Engineer: The site on this target, a GIY-YIG nuclease family protein from Streptomyces, is a mostly helical surface where nonpolar side chains lie among charged ones. A binder has to cover the greasy parts while accommodating charges that are costly to take out of water.

The target sequence is: MRVQGRAREEVRAFLSEDGFREHRLYVLEIAGSHPHIKIGYSSDPWGRLTQHIGEMNRWYHTLIRAHVSEPLSDKHSGRQAEDRAHSFMRRLYPVAAPSSRETFMGTDFNAGTACVDVAVSLTKYPACA

The starting minibinder is: MIREFESPDFILTITDAEVILTDIDSPGGDEVRVKIPADSLNDEEEMDNVAAKALKLFLAARR

Here is the predicted structure of the unmutated complex.
């Protein structure tokens, strides 16, 4: 099984039937000439993953692993959680990011997963009512 | 109020006093705790500051 195909299969197995149209954050571990992770948001995580794989092929990059978060209730919550996850990553890894705000070099997939899941948890379940 | 959230790699616990990240593979062992400043539970920005500090300590400990 090719690495990109394995990563896609794992996302598909994680998503429920409705999960293809749910608001989720994702983390992509990308290998190649410029190894990095991407942290993003989509209301269509499966479709978004396919777009990213197309971009990776243009740059001779390969998707190694992918993580998809618990769902958020709407686009506003999704964008809020995304901003929080990006902010956590920038605080932990203050080295200048590449040209994209969702791309992080000098970090690892587990760090991205942790930042994403904490950001989603804080957004879905505020600490105090 | 105490809330727990489980991720593949950790348990996130939020009390009225602390944000706690616990390594799933080391129950009762490896955890980090960051104190929540008084009256900050409804302050989203301050809770993000606390969570970021907890994440930094947690990830540094795991290497």
């Amino acid at each position: 099984m090719r690495v990109q195909g394995r990563a896609r299969e794992e996302v598909r197995a994680f998503l429920s039937e409705d999960g293809f149209r749910e608001h989720r954050l994702y983390v992509l571990e990308i290998a190649g000439s410029h190894p990095h992770i991407k942290i993003g948001y989509s209301s269509d995580p499966w479709g978004r993953l396919t777009q990213h794989i197309g971009e990776m092929n243009r740059w001779y990059h390969t998707l190694i692993r992918a993580h998809v978060s618990e769902p958020l209730s709407d686009k506003h919550s999704g964008r809020q959680a995304e901003d929080r996850a990006h902010s956590f990553m920038r605080r932990l890894y203050p080295v200048a990011a590449p040209s994209s705000r969702e791309t992080f070099m000098g970090t690892d997939f587990n760090a991205g997963t942790a930042c994403v899941d904490v950001a989603v948890s804080l957004t879905k379940y505020p600490a105090c009512a | 109020m105490i809330r727990e959230f489980e991720s593949p790699d950790f348990i996130l616990t939020i009390t009225d006093a602390e944000v706690i990240l616990t390594d799933i593979d080391s129950p009762g062992g490896d955890e980090v705790r960051v104190k929540i400043p008084a009256d900050s539970l409804n302050d989203e920005e301050e809770m993000d500051n606390v969570a970021a500090k907890a994440l930094k300590l947690f990830l540094a400990a795991r290497r």

How do the two meet?

Analyst: All structures here are computed, and each outcome reflects a predicted interface score, not a measurement. The binder has 63 residues, so any higher number belongs to the target. From the binder's strands, F5 lies against the target's S121 and Y125, and F10 against A114, D117 and V118. The binder's helix covers the target's F88 and L92 and makes polar contacts with R84 and R91. Each variant is compared with the parent sequence, meaning the best design so far.

Engineer: What does F10W/L12A/N42S do, in the second strand and a loop?

Analyst: Predicted affinity decreases sharply. In the parent sequence, F10 covers the target's A114, D117 and V118, L12 grazes V118 and S121, and N42 meets C128. The variant cannot be placed reliably, so its contacts are unknown. Tryptophan may be too bulky, or alanine may leave a gap.

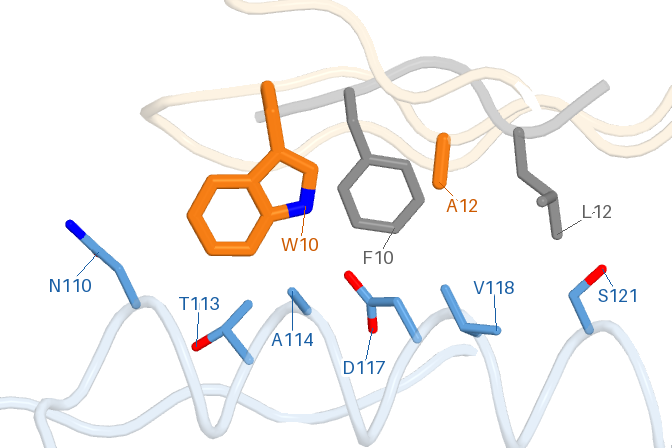
F10W and L12A are shown near the target's A114, D117, V118 and S121, with old side chains gray, new ones orange and target residues blue. Each close-up shows one of several predicted models, with close polar atoms joined by dashes; only those that persist from model to model count as bonds in the text.

Engineer: And R3W/D48W, in the first strand and the helix?

Analyst: It ranks far lower. R3 only brushes the target's tail, but D48 forms a salt bridge with R84 and rests on F88. Tryptophan cannot supply that charge, although with no dependable pose the cause stays open.

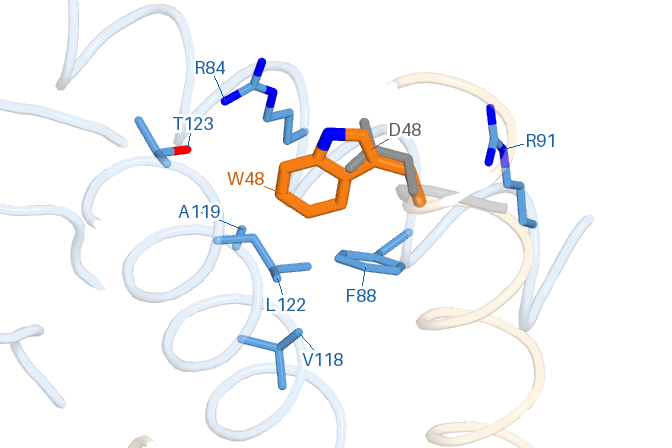
D48W is shown with the target's R84, F88 and R91.

Engineer: What about R3Q with the loop substitution L41V?

Analyst: The pair is predicted to be harmless, with no gain, so the parent sequence stays. Both positions touch the target's tail around A127 only lightly, before and after, which may explain the tolerance.

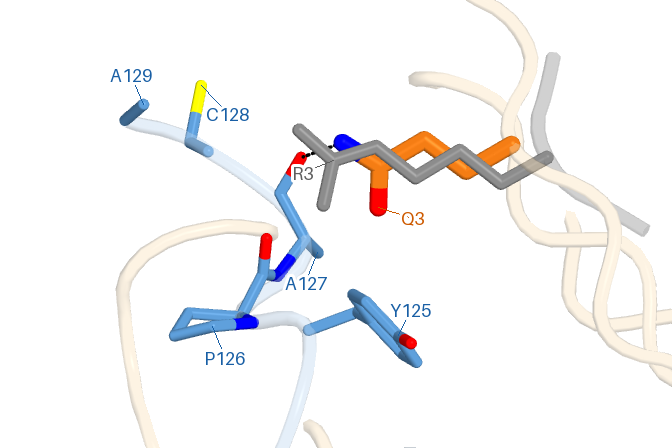
R3Q appears beside target residues Y125 through A129.

Engineer: How does D48M/K56Q fare, removing two charges from the helix?

Analyst: It ranks about level and is not kept. M48 gives up the salt bridge but still lies against the target's R84 and F88, while Q56 has less contact with L92 than lysine does. The bridge seems dispensable here, perhaps because methionine's flexible chain offers packing in exchange.

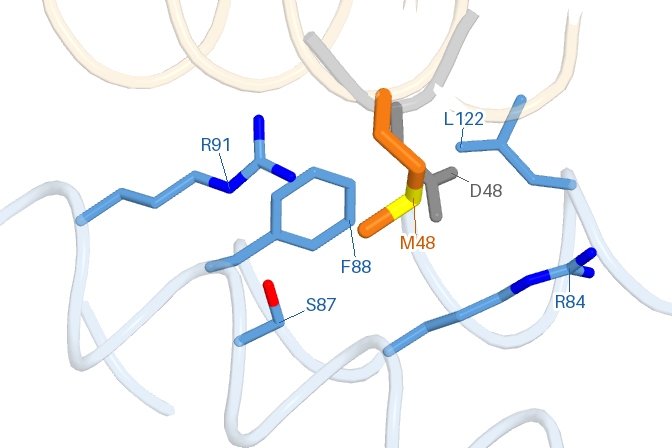
D48M is drawn with the target's R84, F88 and R91.

Engineer: What happens with E44K/L55I/L59S, all in the helix?

Analyst: Predicted affinity decreases. E44 has a hydrogen bond to the target's Q80 and a salt bridge with R84, whereas K44 puts a positive charge beside that arginine. I55 keeps most of leucine's contacts but loses L92, and S59 gives up close packing with L92 and A111. Repulsion and lost nonpolar cover are both plausible causes.

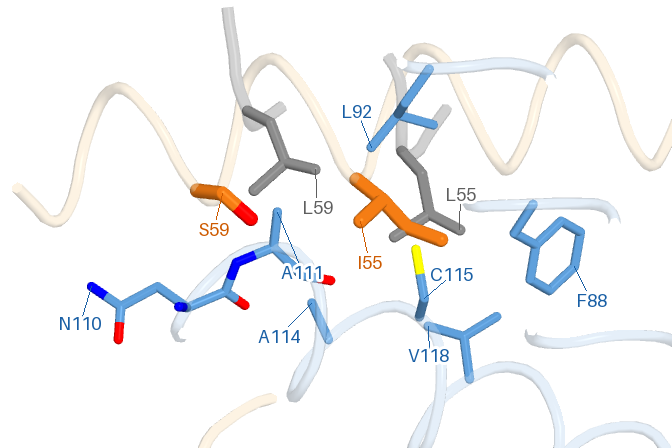
L55I and L59S are shown with the target's F88, L92, A111 and V118.

Engineer: And F10L/E44A, shrinking a strand residue and a helix residue?

Analyst: This ranks higher and becomes the parent sequence. L10 retains the target's A114 and V118 but leaves D117, and A44 drops glutamate's polar bonds, just skimming R84. Elsewhere, the binder's L12 reaches L122, and its D9 hydrogen-bonds to T113 while approaching the like-charged D117. Leucine may let the strands settle more snugly, but neither substitution is tested alone.

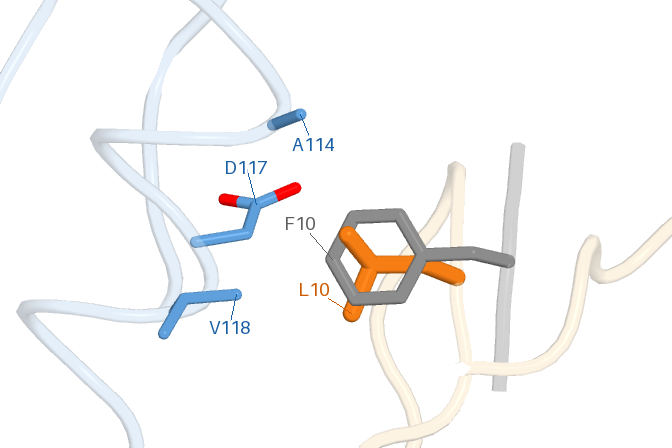
F10L is shown against the target's A114, D117 and V118.

Engineer: What comes of A52V/L55I/A60E along the helix?

Analyst: Predicted affinity is essentially unchanged, and the parent sequence stands. V52 meets the target's F88 and R91 as alanine does. I55 loses A114 but holds F88, C115 and V118, and position 60 has no lasting contact either way. This nonpolar patch appears to accept branched side chains.

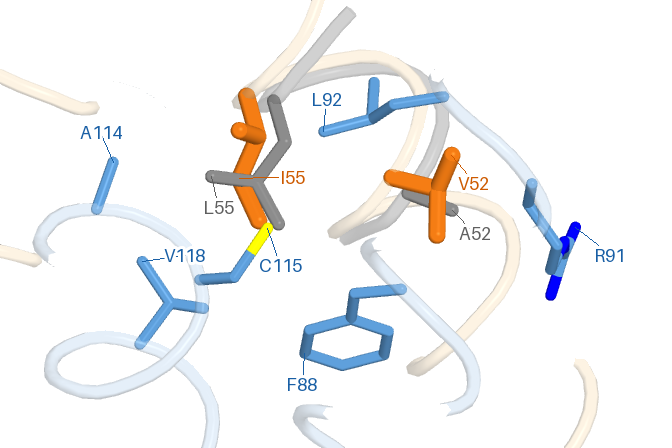
L55I and A52V appear with the target's F88, R91, C115 and V118.

Engineer: Suppose L55I comes with two strand substitutions, as S7A/E31K/L55I?

Analyst: Predicted affinity increases, and all three enter the parent sequence. A7 loses serine's hydrogen bond to the target's D117 but stays against it, I55 again gives up A114, and position 31 remains off the interface. The binder's F5 gains K124, L10 gains D117 and L12 gains S121, while D9 loses its bond to T113. Closer strand packing may outweigh the lost hydrogen bonds, though no single substitution can take the credit.

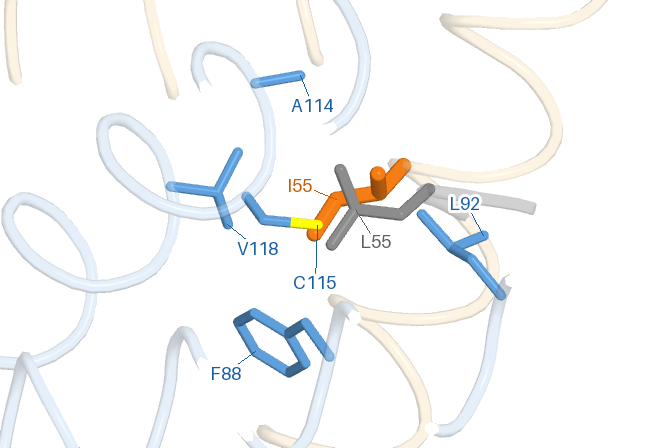
L55I is drawn among the target's F88, A114, C115 and V118.

Engineer: What about M1F/A52V/A60E, which puts a ring at the binder's N terminus?

Analyst: It is equivalent by the score and is not carried forward. F1 reaches the target's Y125, where methionine has no stable contact. V52 keeps F88 and R91, and E60 stays clear. The binder's P8 loses the target's F14, and A44 loses C128, so gains and losses may cancel.

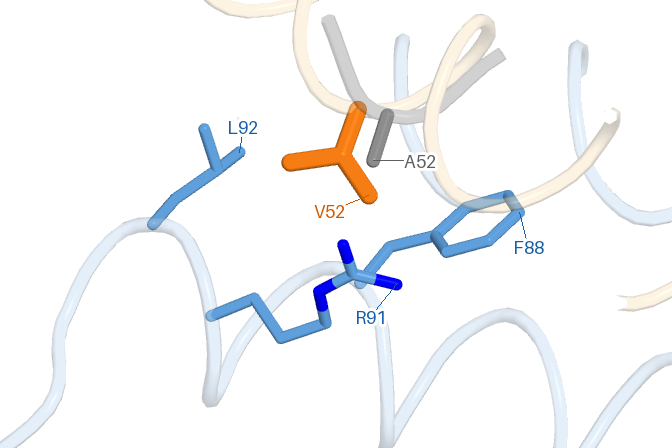
A52V is shown beside the target's F88, R91 and L92.

Engineer: And F5L/L21A/K56R, across two strands and the helix?

Analyst: That is predicted to be very harmful. In the parent sequence, F5 spans the target's S121, K124 and Y125, L21 touches V118, and K56 lies along L92. No trustworthy arrangement emerges for the variant. Shrinking two nonpolar strand residues could undermine the interface or the binder's own core.

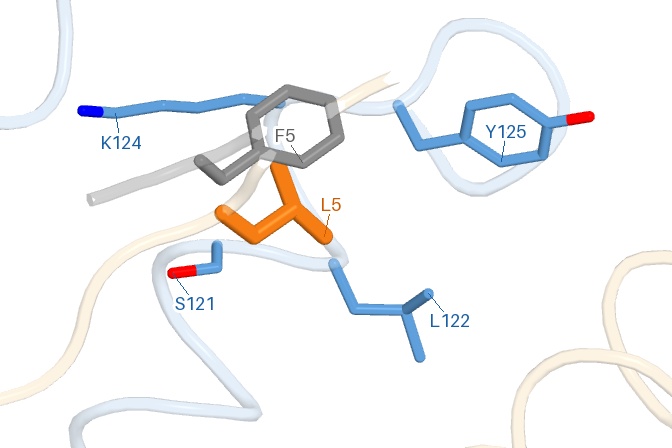
F5L is shown near the target's S121, K124 and Y125, with the variant laid onto the earlier design's pose.

Engineer: How does M1F/A52V do without A60E?

Analyst: It ranks about the same as the parent sequence, which stays. F1 again finds the target's Y125 and V52 sits on F88 and R91, while the binder's F58 loses A114. A60E thus seems to matter little, and an added aromatic contact need not improve a design.

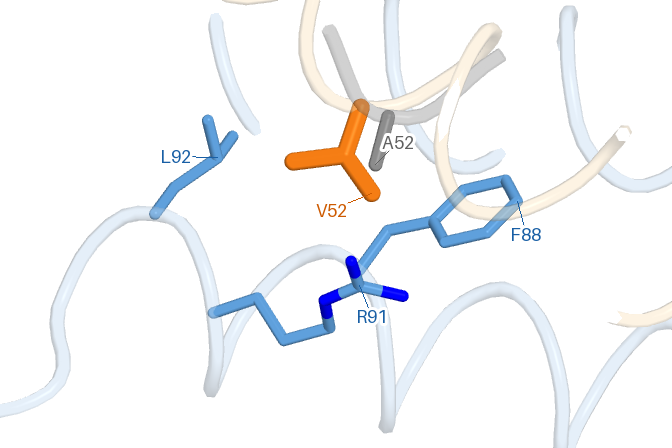
A52V appears with the target's F88, R91 and L92.

Engineer: What does L21I/N49D do, in the third strand and the helix?

Analyst: It is far inferior by the score. D49 turns a hydrogen bond with the target's R91 into a salt bridge, but I21 nearly loses V118. The binder's F5 also leaves K124, and both A44 and M47 leave C128. The new charge pair apparently fails to offset the looser packing, though either substitution could be responsible.

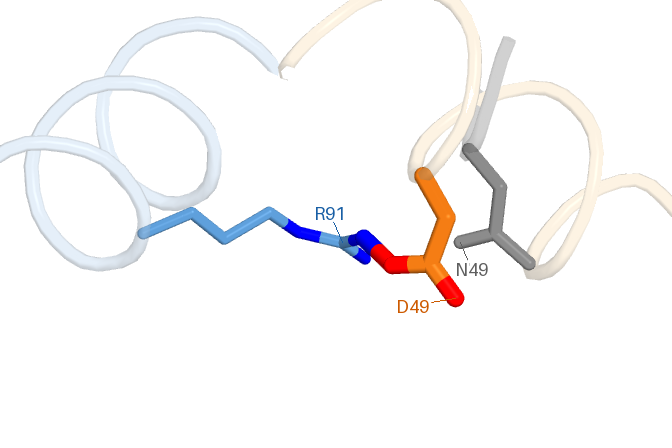
N49D is drawn with the target's R91.

Engineer: And L21M/L41A/F58L, in strand, loop and helix?

Analyst: Predicted affinity decreases greatly. The parent sequence has L21 on the target's V118, F58 on A114, and a backbone hydrogen bond from L41 to Y125. The variant's placement is too uncertain to read. All three stay nonpolar, so size and shape may matter as well as greasiness.

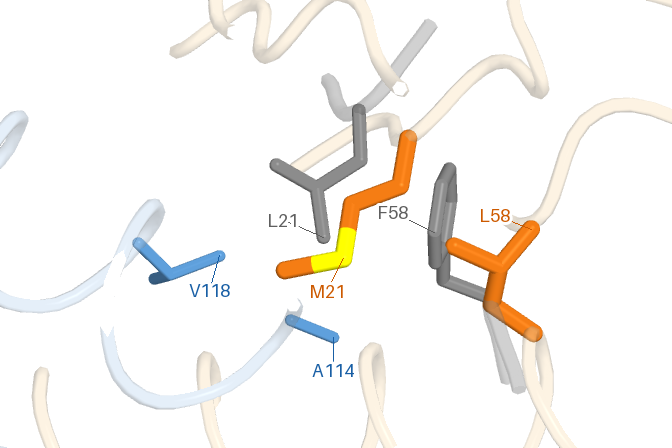
L21M and F58L are shown with the target's A114 and V118.

Engineer: What about I14K/L59Y, in the second strand and late in the helix?

Analyst: It ranks much lower. I14 normally rests against the target's Y125 and L59 against A111, and the variant has no credible docking. A charge in a nonpolar contact could be costly, as could a large ring in leucine's space.

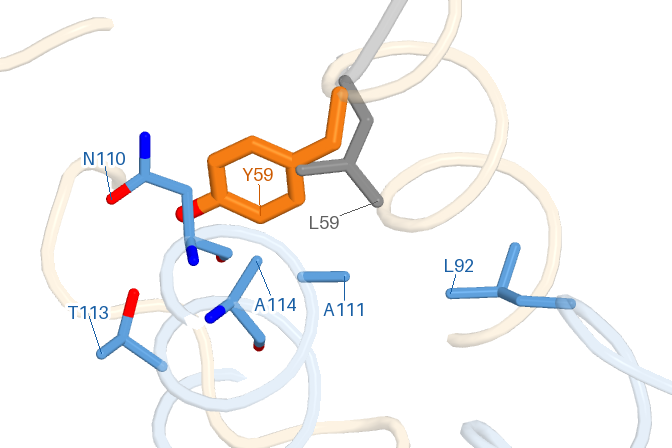
L59Y is shown near the target's L92, N110 and A111, with the variant superimposed on the earlier design's pose.

Engineer: How about I24L/N42D/A44S, in two loops and early in the helix?

Analyst: The set is predicted to be strongly harmful. Position 24 is off the interface before and after, D42 loses a faint contact with the target's A127, and S44 leaves C128 and only grazes R84. The binder's M47 also loses C128, although E45 gains a salt bridge with R91. Added polarity may unsettle the packing against the target's tail.

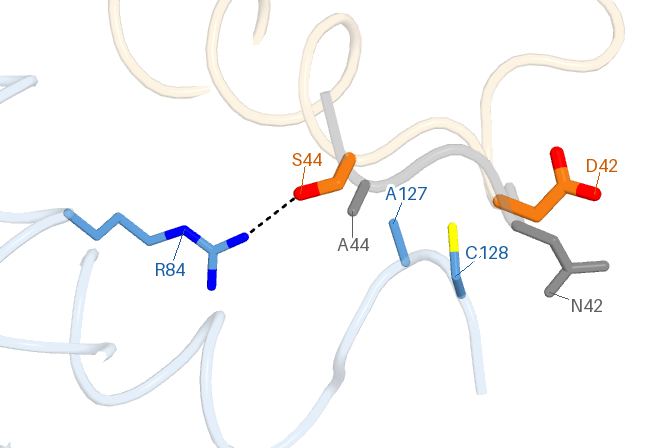
A44S and N42D appear with the target's R84, A127 and C128.

Engineer: And L10K/N42S/M47Q, in strand, loop and helix?

Analyst: There is a large decrease in predicted affinity. L10 covers the target's A114, D117 and V118, M47 meets C128, and N42 skims A127. Lysine might seem a partner for D117, but no reliable complex is predicted. Making two nonpolar contact residues polar is a likely cost.

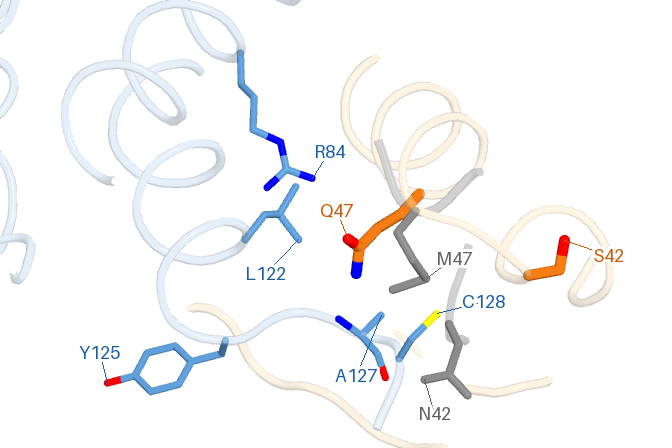
M47Q and N42S are drawn near the target's Y125, A127 and C128.

Engineer: What happens with L12S/L21F, on neighbouring strands?

Analyst: It is inferior by the score. S12 abandons the target's S121 and L122, while F21 extends from V118 to A114 and D117. The binder shifts, bringing its A17 and E18 to Y125 and pulling F5 off S121 and K124. The ring's extra reach apparently does not repay those losses.

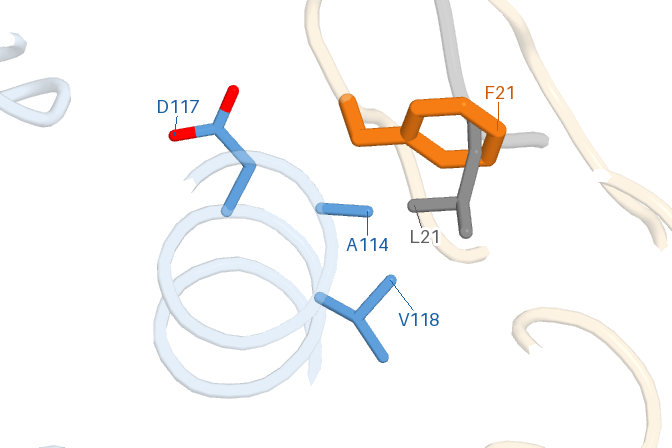
L21F is shown with the target's A114, D117 and V118, with the old binder laid onto the new pose.

Engineer: What of L41M/M47V, around the start of the helix?

Analyst: It ranks far below the parent sequence. M41 lacks the backbone hydrogen bond to the target's Y125, and V47 loses C128, merely brushing A127. The binder's I14 also leaves Y125. Since methionine has the same backbone as leucine, the lost bond suggests that side chains here help position the loop against the tail.

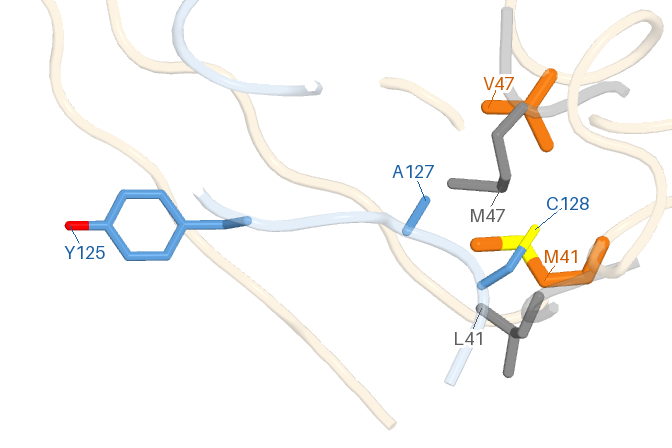
M47V and L41M appear beside the target's Y125, A127 and C128.

Engineer: And N42F/L59Y, with a ring near each end of the helix?

Analyst: It is predicted to be severely harmful. N42 lightly touches the target's A127 and L59 sits on A111, but their replacements cannot be located with confidence. Both variants containing Y59 fare badly, which casts suspicion on tyrosine without isolating it.

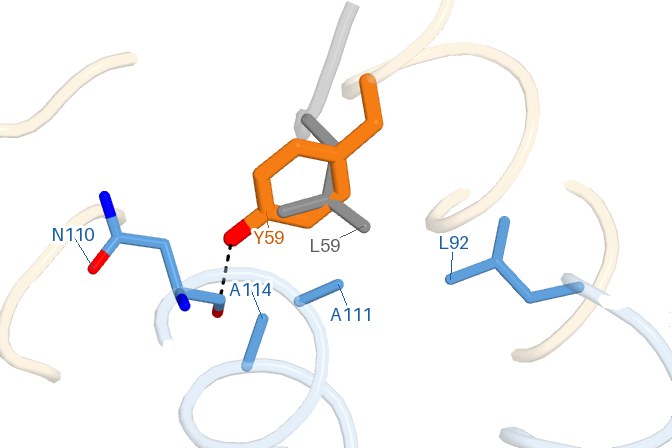
L59Y is drawn with the target's L92, N110, A111 and A114.

Engineer: Which design comes out best overall?

Analyst: The one carrying S7A/F10L/E31K/E44A/L55I. It ranks far higher than the start, and its interface is predicted with confidence.

Its sequence is: MIREFEAPDLILTITDAEVILTDIDSPGGDKVRVKIPADSLNDAEEMDNVAAKAIKLFLAARR

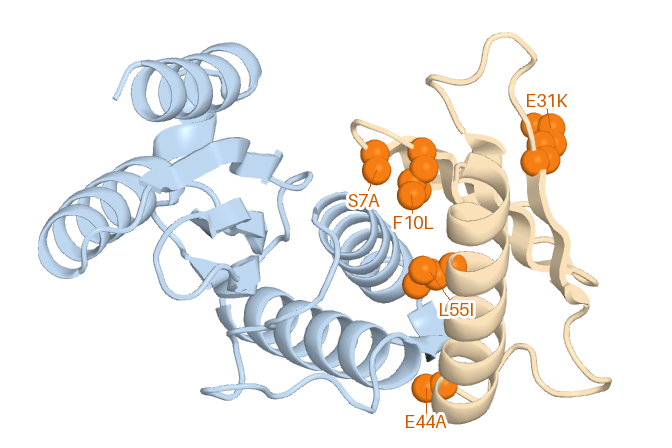
The whole final complex shows the target in pale blue and the binder in pale orange, with side chains that differ from the start as orange spheres.

Engineer: What does this target want from a binder?

Analyst: The predictions favor a closely fitted nonpolar face. On the binder's strands, that means leucines at 10, 12 and 21 over the target's A114, V118, S121 and L122, a small residue at 7 beside D117, and F5 and I14 against Y125. On the helix, they favor alanine or valine at 52 and isoleucine or leucine at 55 over F88, with F58 on A114 and L59 on A111. The target's tail is held by the backbone of L41 at Y125, and by A44 and M47 at C128.

Salt bridges appear less decisive: those to R84 can be lost in variants that rank level or higher, and new ones to R91 rescue neither variant that has them. The predictions disfavor polar replacements in the nonpolar face, a positive charge beside R84, tryptophan at 10 or 48, tyrosine at 59, and reshaping L21 or M47. Because the substitutions come in groups, each of these preferences remains an inference.